The target is an FHA domain-containing protein from Agromyces.

Target sequence, possibly a single domain of the protein: MPAPPIRPHGPRTAWRLRSDGGHDVTVRGRVVVGRDPRATDAAAGAEPVAIDDAARSLSKTHALLEVVDDRLLATDLASTNGVRIWPEGEDAVELEPGRPTSVPEGAVLLLGDVAFLVNRAPDATV

Starting nanobody, numbered sequentially rather than by an antibody scheme: QVQLQESGGGLVQAGGSLRLSCAASGQTSSLKFMGWFRQAPGKEREFVALILTKFGSTYYADSVQGRFTISRDNAETTVYLQMNSLKPEDTAVYYCAASTRFAGKDPDEYEYWGQGTQVTVSS

Here is the predicted structure of the unmutated complex.
Amino acid sequence: MPAPPIRPHGPRTAWRLRSDGGHDVTVRGRVVVGRDPRATDAAAGAEPVAIDDAARSLSKTHALLEVVDDRLLATDLASTNGVRIWPEGEDAVELEPGRPTSVPEGAVLLLGDVAFLVNRAPDATV
Amino acid sequence: QVQLQESGGGLVQAGGSLRLSCAASGQTSSLKFMGWFRQAPGKEREFVALILTKFGSTYYADSVQGRFTISRDNAETTVYLQMNSLKPEDTAVYYCAASTRFAGKDPDEYEYWGQGTQVTVSS
């Protein structure tokens, strides 16, 4: 029997990132993404999530993803090919390395050439 | 290698409609970004519309928003541009473009190009 949640009606937001290569990543706290990511330095304490990227456009430790106040923030960890956010109906914006930037729902997040469709997870509304 | 072939251009009166097709052949499974650009005489090639092949997300130039619709046949690697409410200002050669890497509104970001199809809108 699963334990009841600590705060059943509090703001607990999860975000879902679905890659164009079939990866499905859920972010609830802090996640570091790359080909072989390490949870060190700016990404200390983050859950590592490795993405198989045959084209190798993804750095080993590429980006930090965090949920803060129900917002998804992305930080480029000085990756070789950068991070871009492409909101619906707008121009893509390349992130300044090291600066957390909010990712709106429905945006495409690009880690190098690996694209993720970003949405709030359906389970977060329960 | 990828080859792109546009079709569907022609002469149409203002207010009319045309549908352009772009058939992709070759190693098409790696394409992630496909779009349409246009070039009028004496002007630079400008962005019209883009589709992300895996997600189906679409992006449009402001000048065509609400009038043009880009779409894709998931079973085939054909991309369409439905052009409604055409204006004389839409007169141009329309080019299909595709990329395996990030490509947005800048034509220099696209790896593959078609030969172009002429669209002429008369008043």

All structures and effects on binding below are computed predictions, presumably sensible estimates but not measurements.

## Mutant 1: F55W

F55, in the nanobody's CDR2, rests against target D20, V108, A115, F116 and L117. Replacing it with tryptophan is predicted to weaken binding, so the starting design remains the incumbent. The model finds no reliable placement for the mutant, perhaps because the larger indole does not fit this mostly hydrophobic patch.

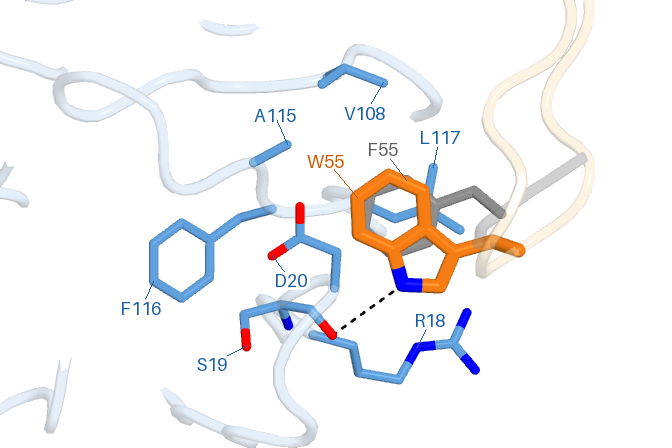
F55W, with the old side chain in gray, the new one in orange and target residues, including D20, V108 and L117, in blue. The close-ups each come from a single predicted structure, whose polar contacts are dashed; the text goes by what most predictions agree on, which may be fewer bonds.

## Mutant 2: S57G+A103L

S57 in CDR2 grazes target V108, and A103 in CDR3 grazes target W86. The double mutant underperforms in silico and has no well-defined binding mode. Glycine may loosen CDR2, or leucine may crowd CDR3, but the two effects cannot be separated.

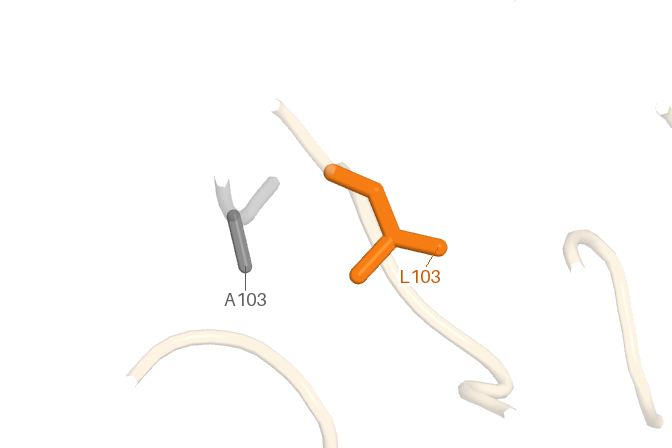
A103L, with no target residue near enough to be drawn.

## Mutant 3: K32Y+S57T

K32 in CDR1 forms a salt bridge with target D20 and a hydrogen bond to the backbone of target D113, while binder S57 only brushes target V108. Mutating both is predicted to impair binding, and no dependable complex emerges. Losing the positive charge beside two aspartates is a plausible cause, although the threonine may contribute.

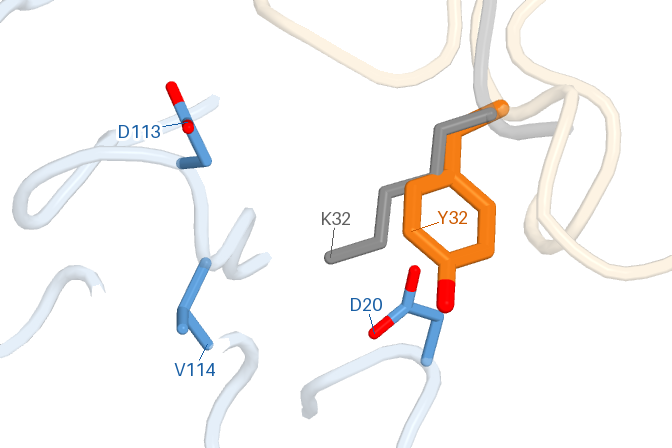
K32Y beside target D20, D113 and V114.

## Mutant 4: L50M+R101L

L50 in CDR2 lies against target W86, and R101 in CDR3 against target D113. This mutant is less likely to bind, by the model, which cannot position it with confidence. Leucine lacks arginine's attraction to an aspartate, and flexible methionine may support the tryptophan less well.

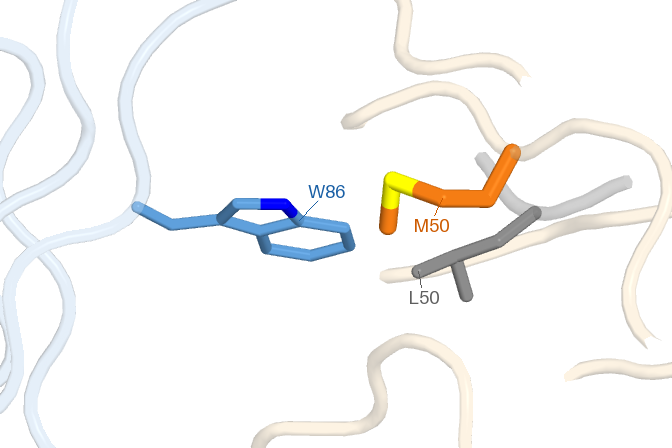
L50M beside target W86.

## Mutant 5: S57I+F102D

Binder S57 skims target V108, whereas F102 in CDR3 contacts target R84, W86, A92 and L110 and hydrogen-bonds through its backbone to target D113. The pair of mutations is predicted to diminish binding, leaving the bound arrangement uncertain. A short, charged aspartate probably suits this partly nonpolar site poorly, especially near target D113, though its effect is not isolated.

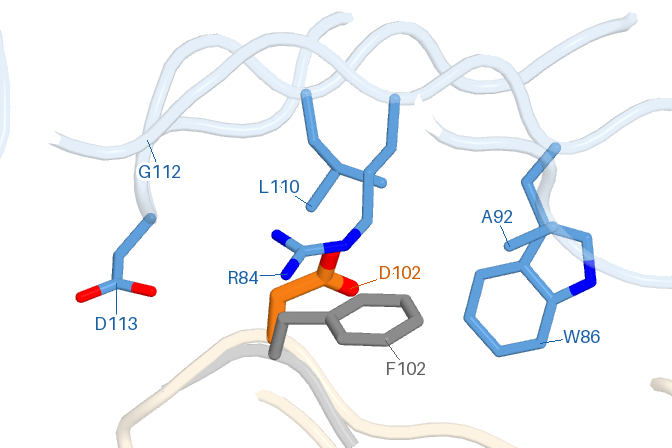
F102D, laid onto the incumbent's pose, among target residues including R84, W86, L110 and D113.

## Mutant 6: S57N

Here S57, with its marginal contact to target V108, changes alone. Asparagine is predicted to improve binding, and the mutant becomes the incumbent. N57 lightly touches target G106 and L117 as well as V108. The longer side chain may fill the edge of the interface a little better, although such faint contacts are only a partial explanation.

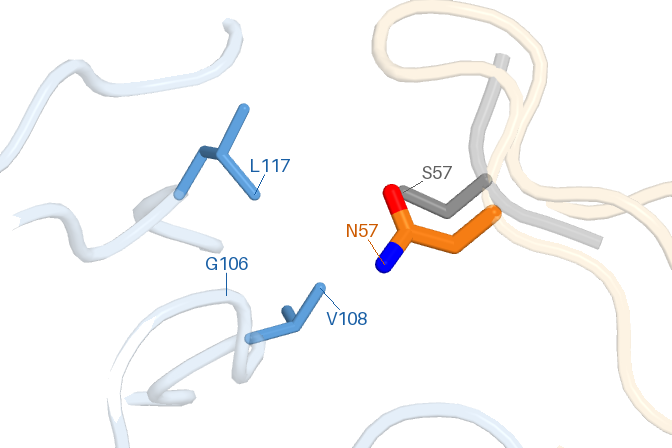
S57N with target G106, V108 and L117.

## Mutant 7: T58S

T58 in CDR2 makes no consistent contact with the target. The serine mutant underperforms the new incumbent in silico. Its glancing contact with target G89 does not explain this; threonine's branched side chain may help hold the local backbone in shape.

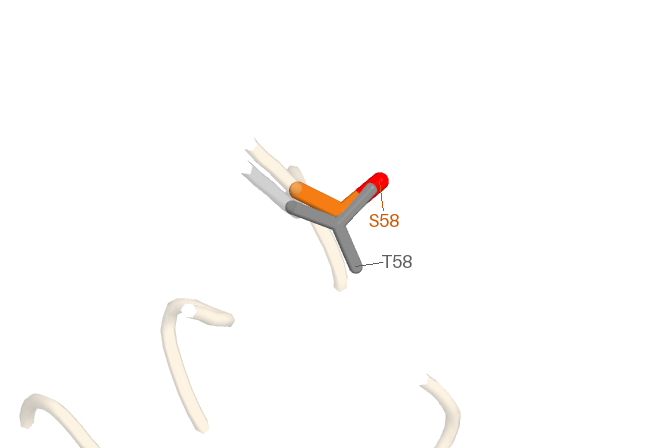
T58S, with no target residue within drawing distance.

## Mutant 8: F55L+F102Y

In the incumbent, F55 covers target S19, D20, V108, A115, F116 and L117, while F102 meets target R84, W86 and L110 and makes a backbone hydrogen bond to D113. Together the mutations are predicted to strengthen binding greatly, and both are carried forward with S57N.

L55 contacts a smaller patch, target D20, A115 and L117, and Y102 keeps the partners of the phenylalanine it replaces. Leucine may fit more comfortably, or the hydroxyl may suit its partly polar surroundings, but the contacts do not show which matters.

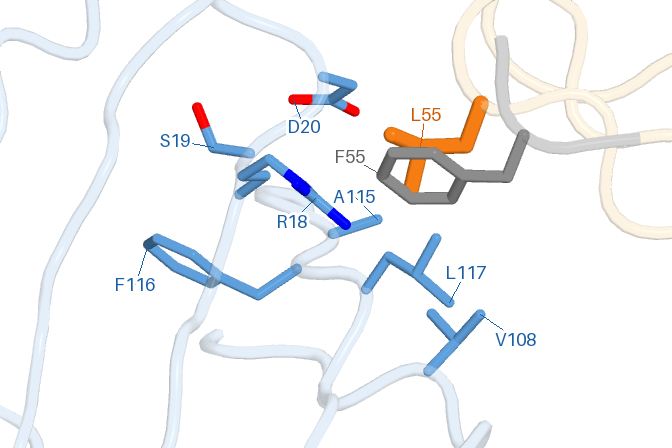
F55L against target residues including D20, V108, A115 and L117.

## Mutant 9: Y59I+Y102F

Y59 in CDR2 leans on target W86 and hydrogen-bonds to its backbone, and binder Y102 contacts target R84, W86, L110 and D113. This combination is predicted to impair binding. I59 still touches the tryptophan but loses the hydrogen bond, while binder F102 adds target A92 and binder K105 settles against target D91. The missing bond is a likely cost, although the reversion at 102 may also count.

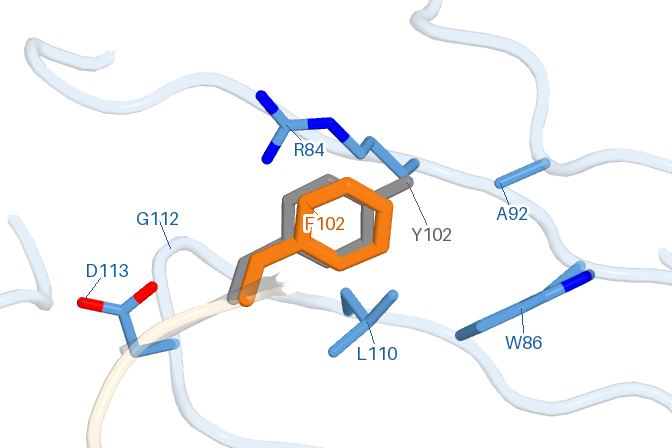
Y102F with target residues including R84, W86, A92 and L110.

## Mutant 10: L52N+Y59E

L52 in CDR2 spans target W86 and V108, and binder Y59 both touches and hydrogen-bonds to that tryptophan. The mutant is far less likely to bind, by the model, and no credible complex is obtained. An amide and a carboxylate probably make poor replacements for the nonpolar surfaces around target W86.

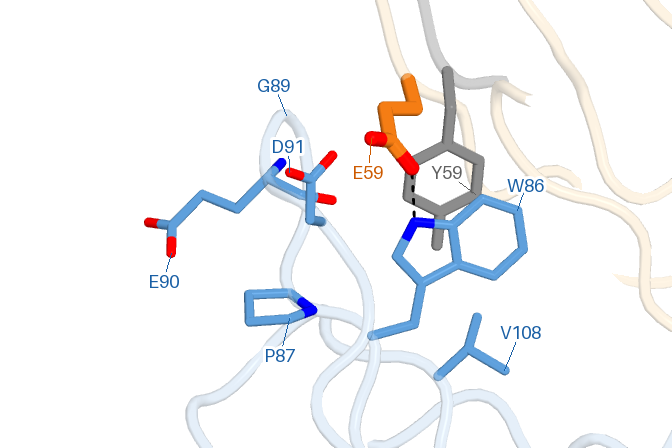
Y59E near target residues including W86, E90 and D91.

## Mutant 11: A103P

Binder A103 makes only slight contact with target W86. Proline here is predicted to weaken binding, and the incumbent stands. P103 grazes target R84 and W86, but the larger changes lie elsewhere. Binder Y102 stops resting on those two residues, moves against target D113, and gains a hydrogen bond to target D20 and a backbone hydrogen bond to R84. Binder F33 also loses its contact with target W86. Proline appears to reshape CDR3, and the new bonds may not repay the lost packing.

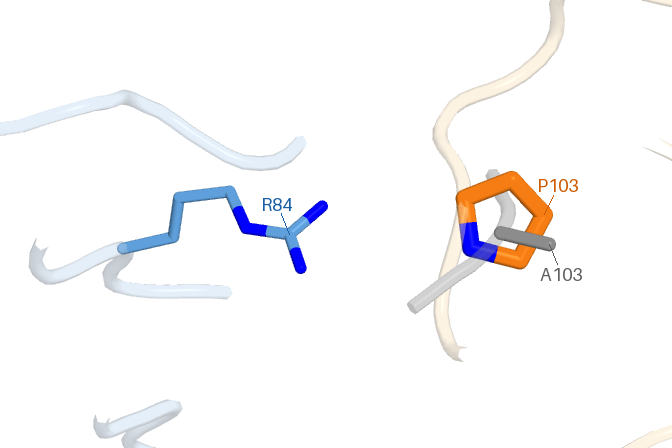
A103P beside target R84.

## Mutant 12: Y59T+G104L

Binder Y59 engages target W86 through packing and a hydrogen bond, while G104 in CDR3 scarcely reaches it. The mutant underperforms by a wide margin in silico. Both new residues contact the tryptophan, but the hydrogen bond disappears, and binder L52, R101 and Y102 lose their packing with target V108, D113 and W86, respectively. The added leucine, the shorter threonine or both may shift the loops out of position.

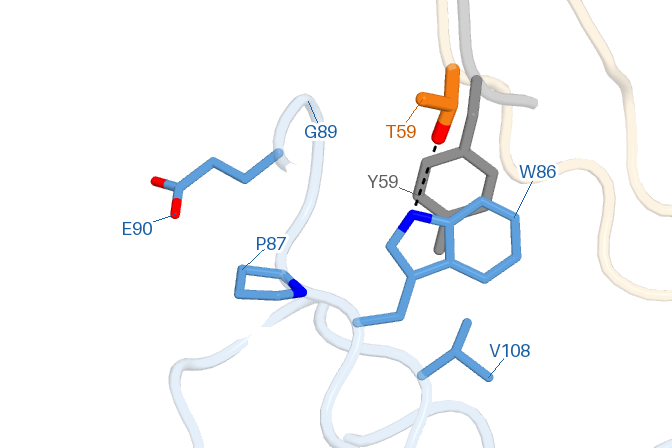
Y59T with target W86, P87, G89, E90 and V108.

## Mutant 13: Y102L

Binder Y102 sits against target R84, W86 and L110, with its backbone bonded to target D113. Leucine is predicted to diminish binding sharply, and the model settles on no trustworthy pose. This single mutation suggests that hydrophobicity is not enough here, and that the site needs the reach or flat face of an aromatic ring.

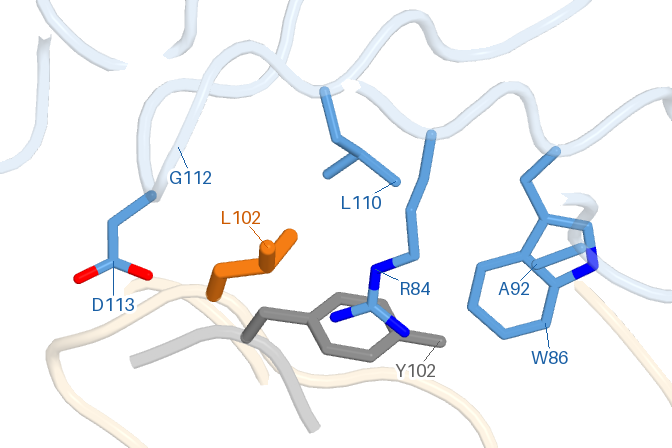
Y102L among target residues including R84, W86, L110 and D113.

## Mutant 14: F33Q+A103P

F33 in CDR1 presses on target W86, which binder A103 only brushes. The pair is predicted to boost binding substantially, and both mutations join the incumbent.

Q33 touches the tryptophan lightly, and P103 has no persistent target contact. As in mutant 11, binder Y102 exchanges packing against target R84 and W86 for contact with D113, a hydrogen bond to D20 and a backbone hydrogen bond to R84. It also loses its backbone bond to target D113.

Because A103P alone underperforms on the same background, F33Q makes the difference when proline is present. Glutamine may accommodate the reshaped CDR3 better than a rigid phenyl ring does, though its effect without proline is untested.

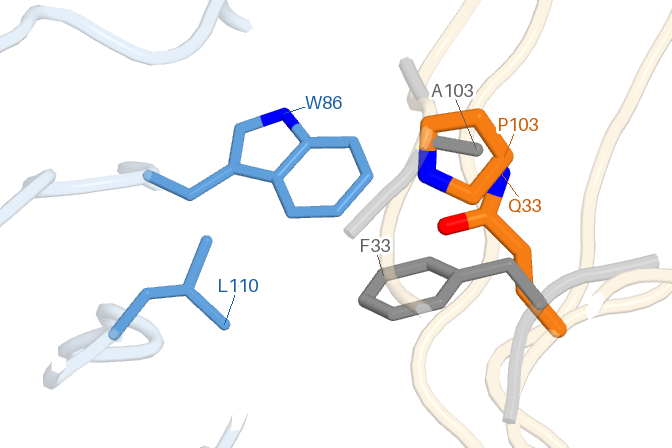
F33Q+A103P with target W86 and L110.

## Mutant 15: L55N+Y102S

Binder L55 now contacts target D20, V108, A115 and L117, while Y102 bonds to target D20 and R84 and lies against L110, D113 and A115. The two polar replacements are predicted to impair binding severely, and the mutant cannot be placed reliably. Each removes nonpolar surface, and serine is probably too short to reproduce tyrosine's hydrogen bond to target D20.

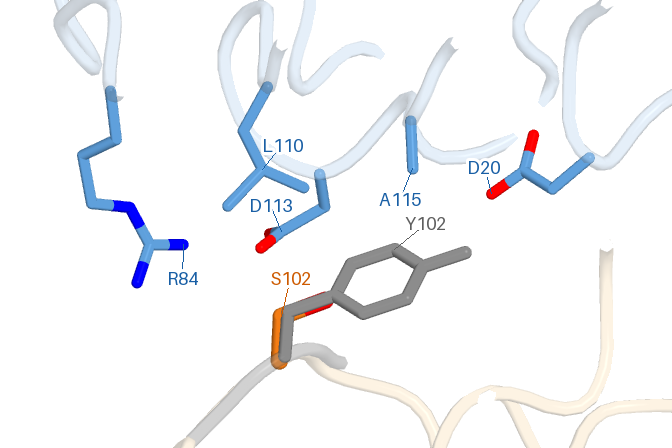
Y102S, laid onto the incumbent's pose, with target D20, R84, L110, D113 and A115.

## Mutant 16: L52F+N57Q

Binder L52 touches target W86 and V108, and binder N57 now also rests on V108. Enlarging both is predicted to weaken binding markedly, so the incumbent is retained. F52 keeps the same partners, and Q57 contacts target V108 and L117 and hydrogen-bonds to the backbone of target G106. However, binder L55 loses target L117, and binder R101 no longer lies against target D113. The extra bulk may make local contacts at the expense of the overall fit.

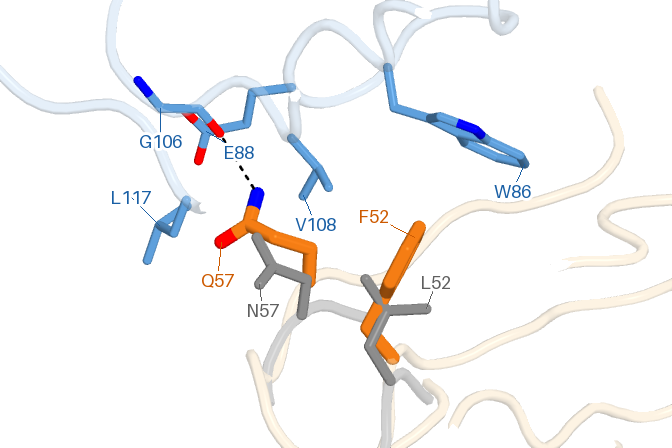
L52F+N57Q with target W86, E88, G106, V108 and L117.

## The resulting design and the target's preferences

The best design overall is mutant 14, which carries F33Q+F55L+S57N+F102Y+A103P. It has a confidently modelled interface and is predicted to bind far better than the starting nanobody.

Final sequence: QVQLQESGGGLVQAGGSLRLSCAASGQTSSLKQMGWFRQAPGKEREFVALILTKLGNTYYADSVQGRFTISRDNAETTVYLQMNSLKPEDTAVYYCAASTRYPGKDPDEYEYWGQGTQVTVSS

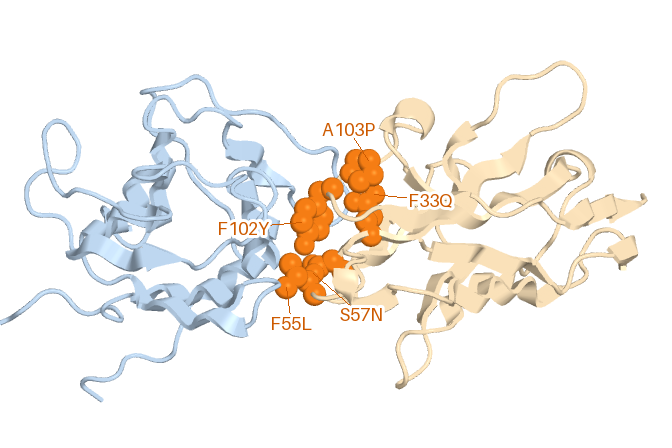
The final complex, with the target in pale blue, the nanobody in pale orange and the side chains that differ from the start as orange spheres.

The predictions favor a binder that covers the target's hydrophobic strand residues with closely fitting side chains. Binder L50, L52 and Y59 surround target W86, with the tyrosine also bonding to its backbone, and L55 and N57 cover the patch around target V108. Position 102 favors an aromatic residue, here a tyrosine that lies on target L110 and A115 and bonds to D20. Proline at 103 is favored with glutamine at 33, but not alone. Positive charges complete the modelled interface, as binder K32, R101 and K105 form salt bridges with target D20, D113 and D91, respectively.

Single mutations argue against tryptophan at binder position 55, serine at 58 and leucine at 102. With less certainty, paired mutations argue against removing the charges at 32 and 101, replacing Y59, placing small polar residues at 52, 55 or 102, and adding bulk at 52, 57 or 104. Overall, the predictions favor moderately sized nonpolar side chains and two tyrosines, bordered by basic residues, over larger substitutions that gain a contact while displacing others.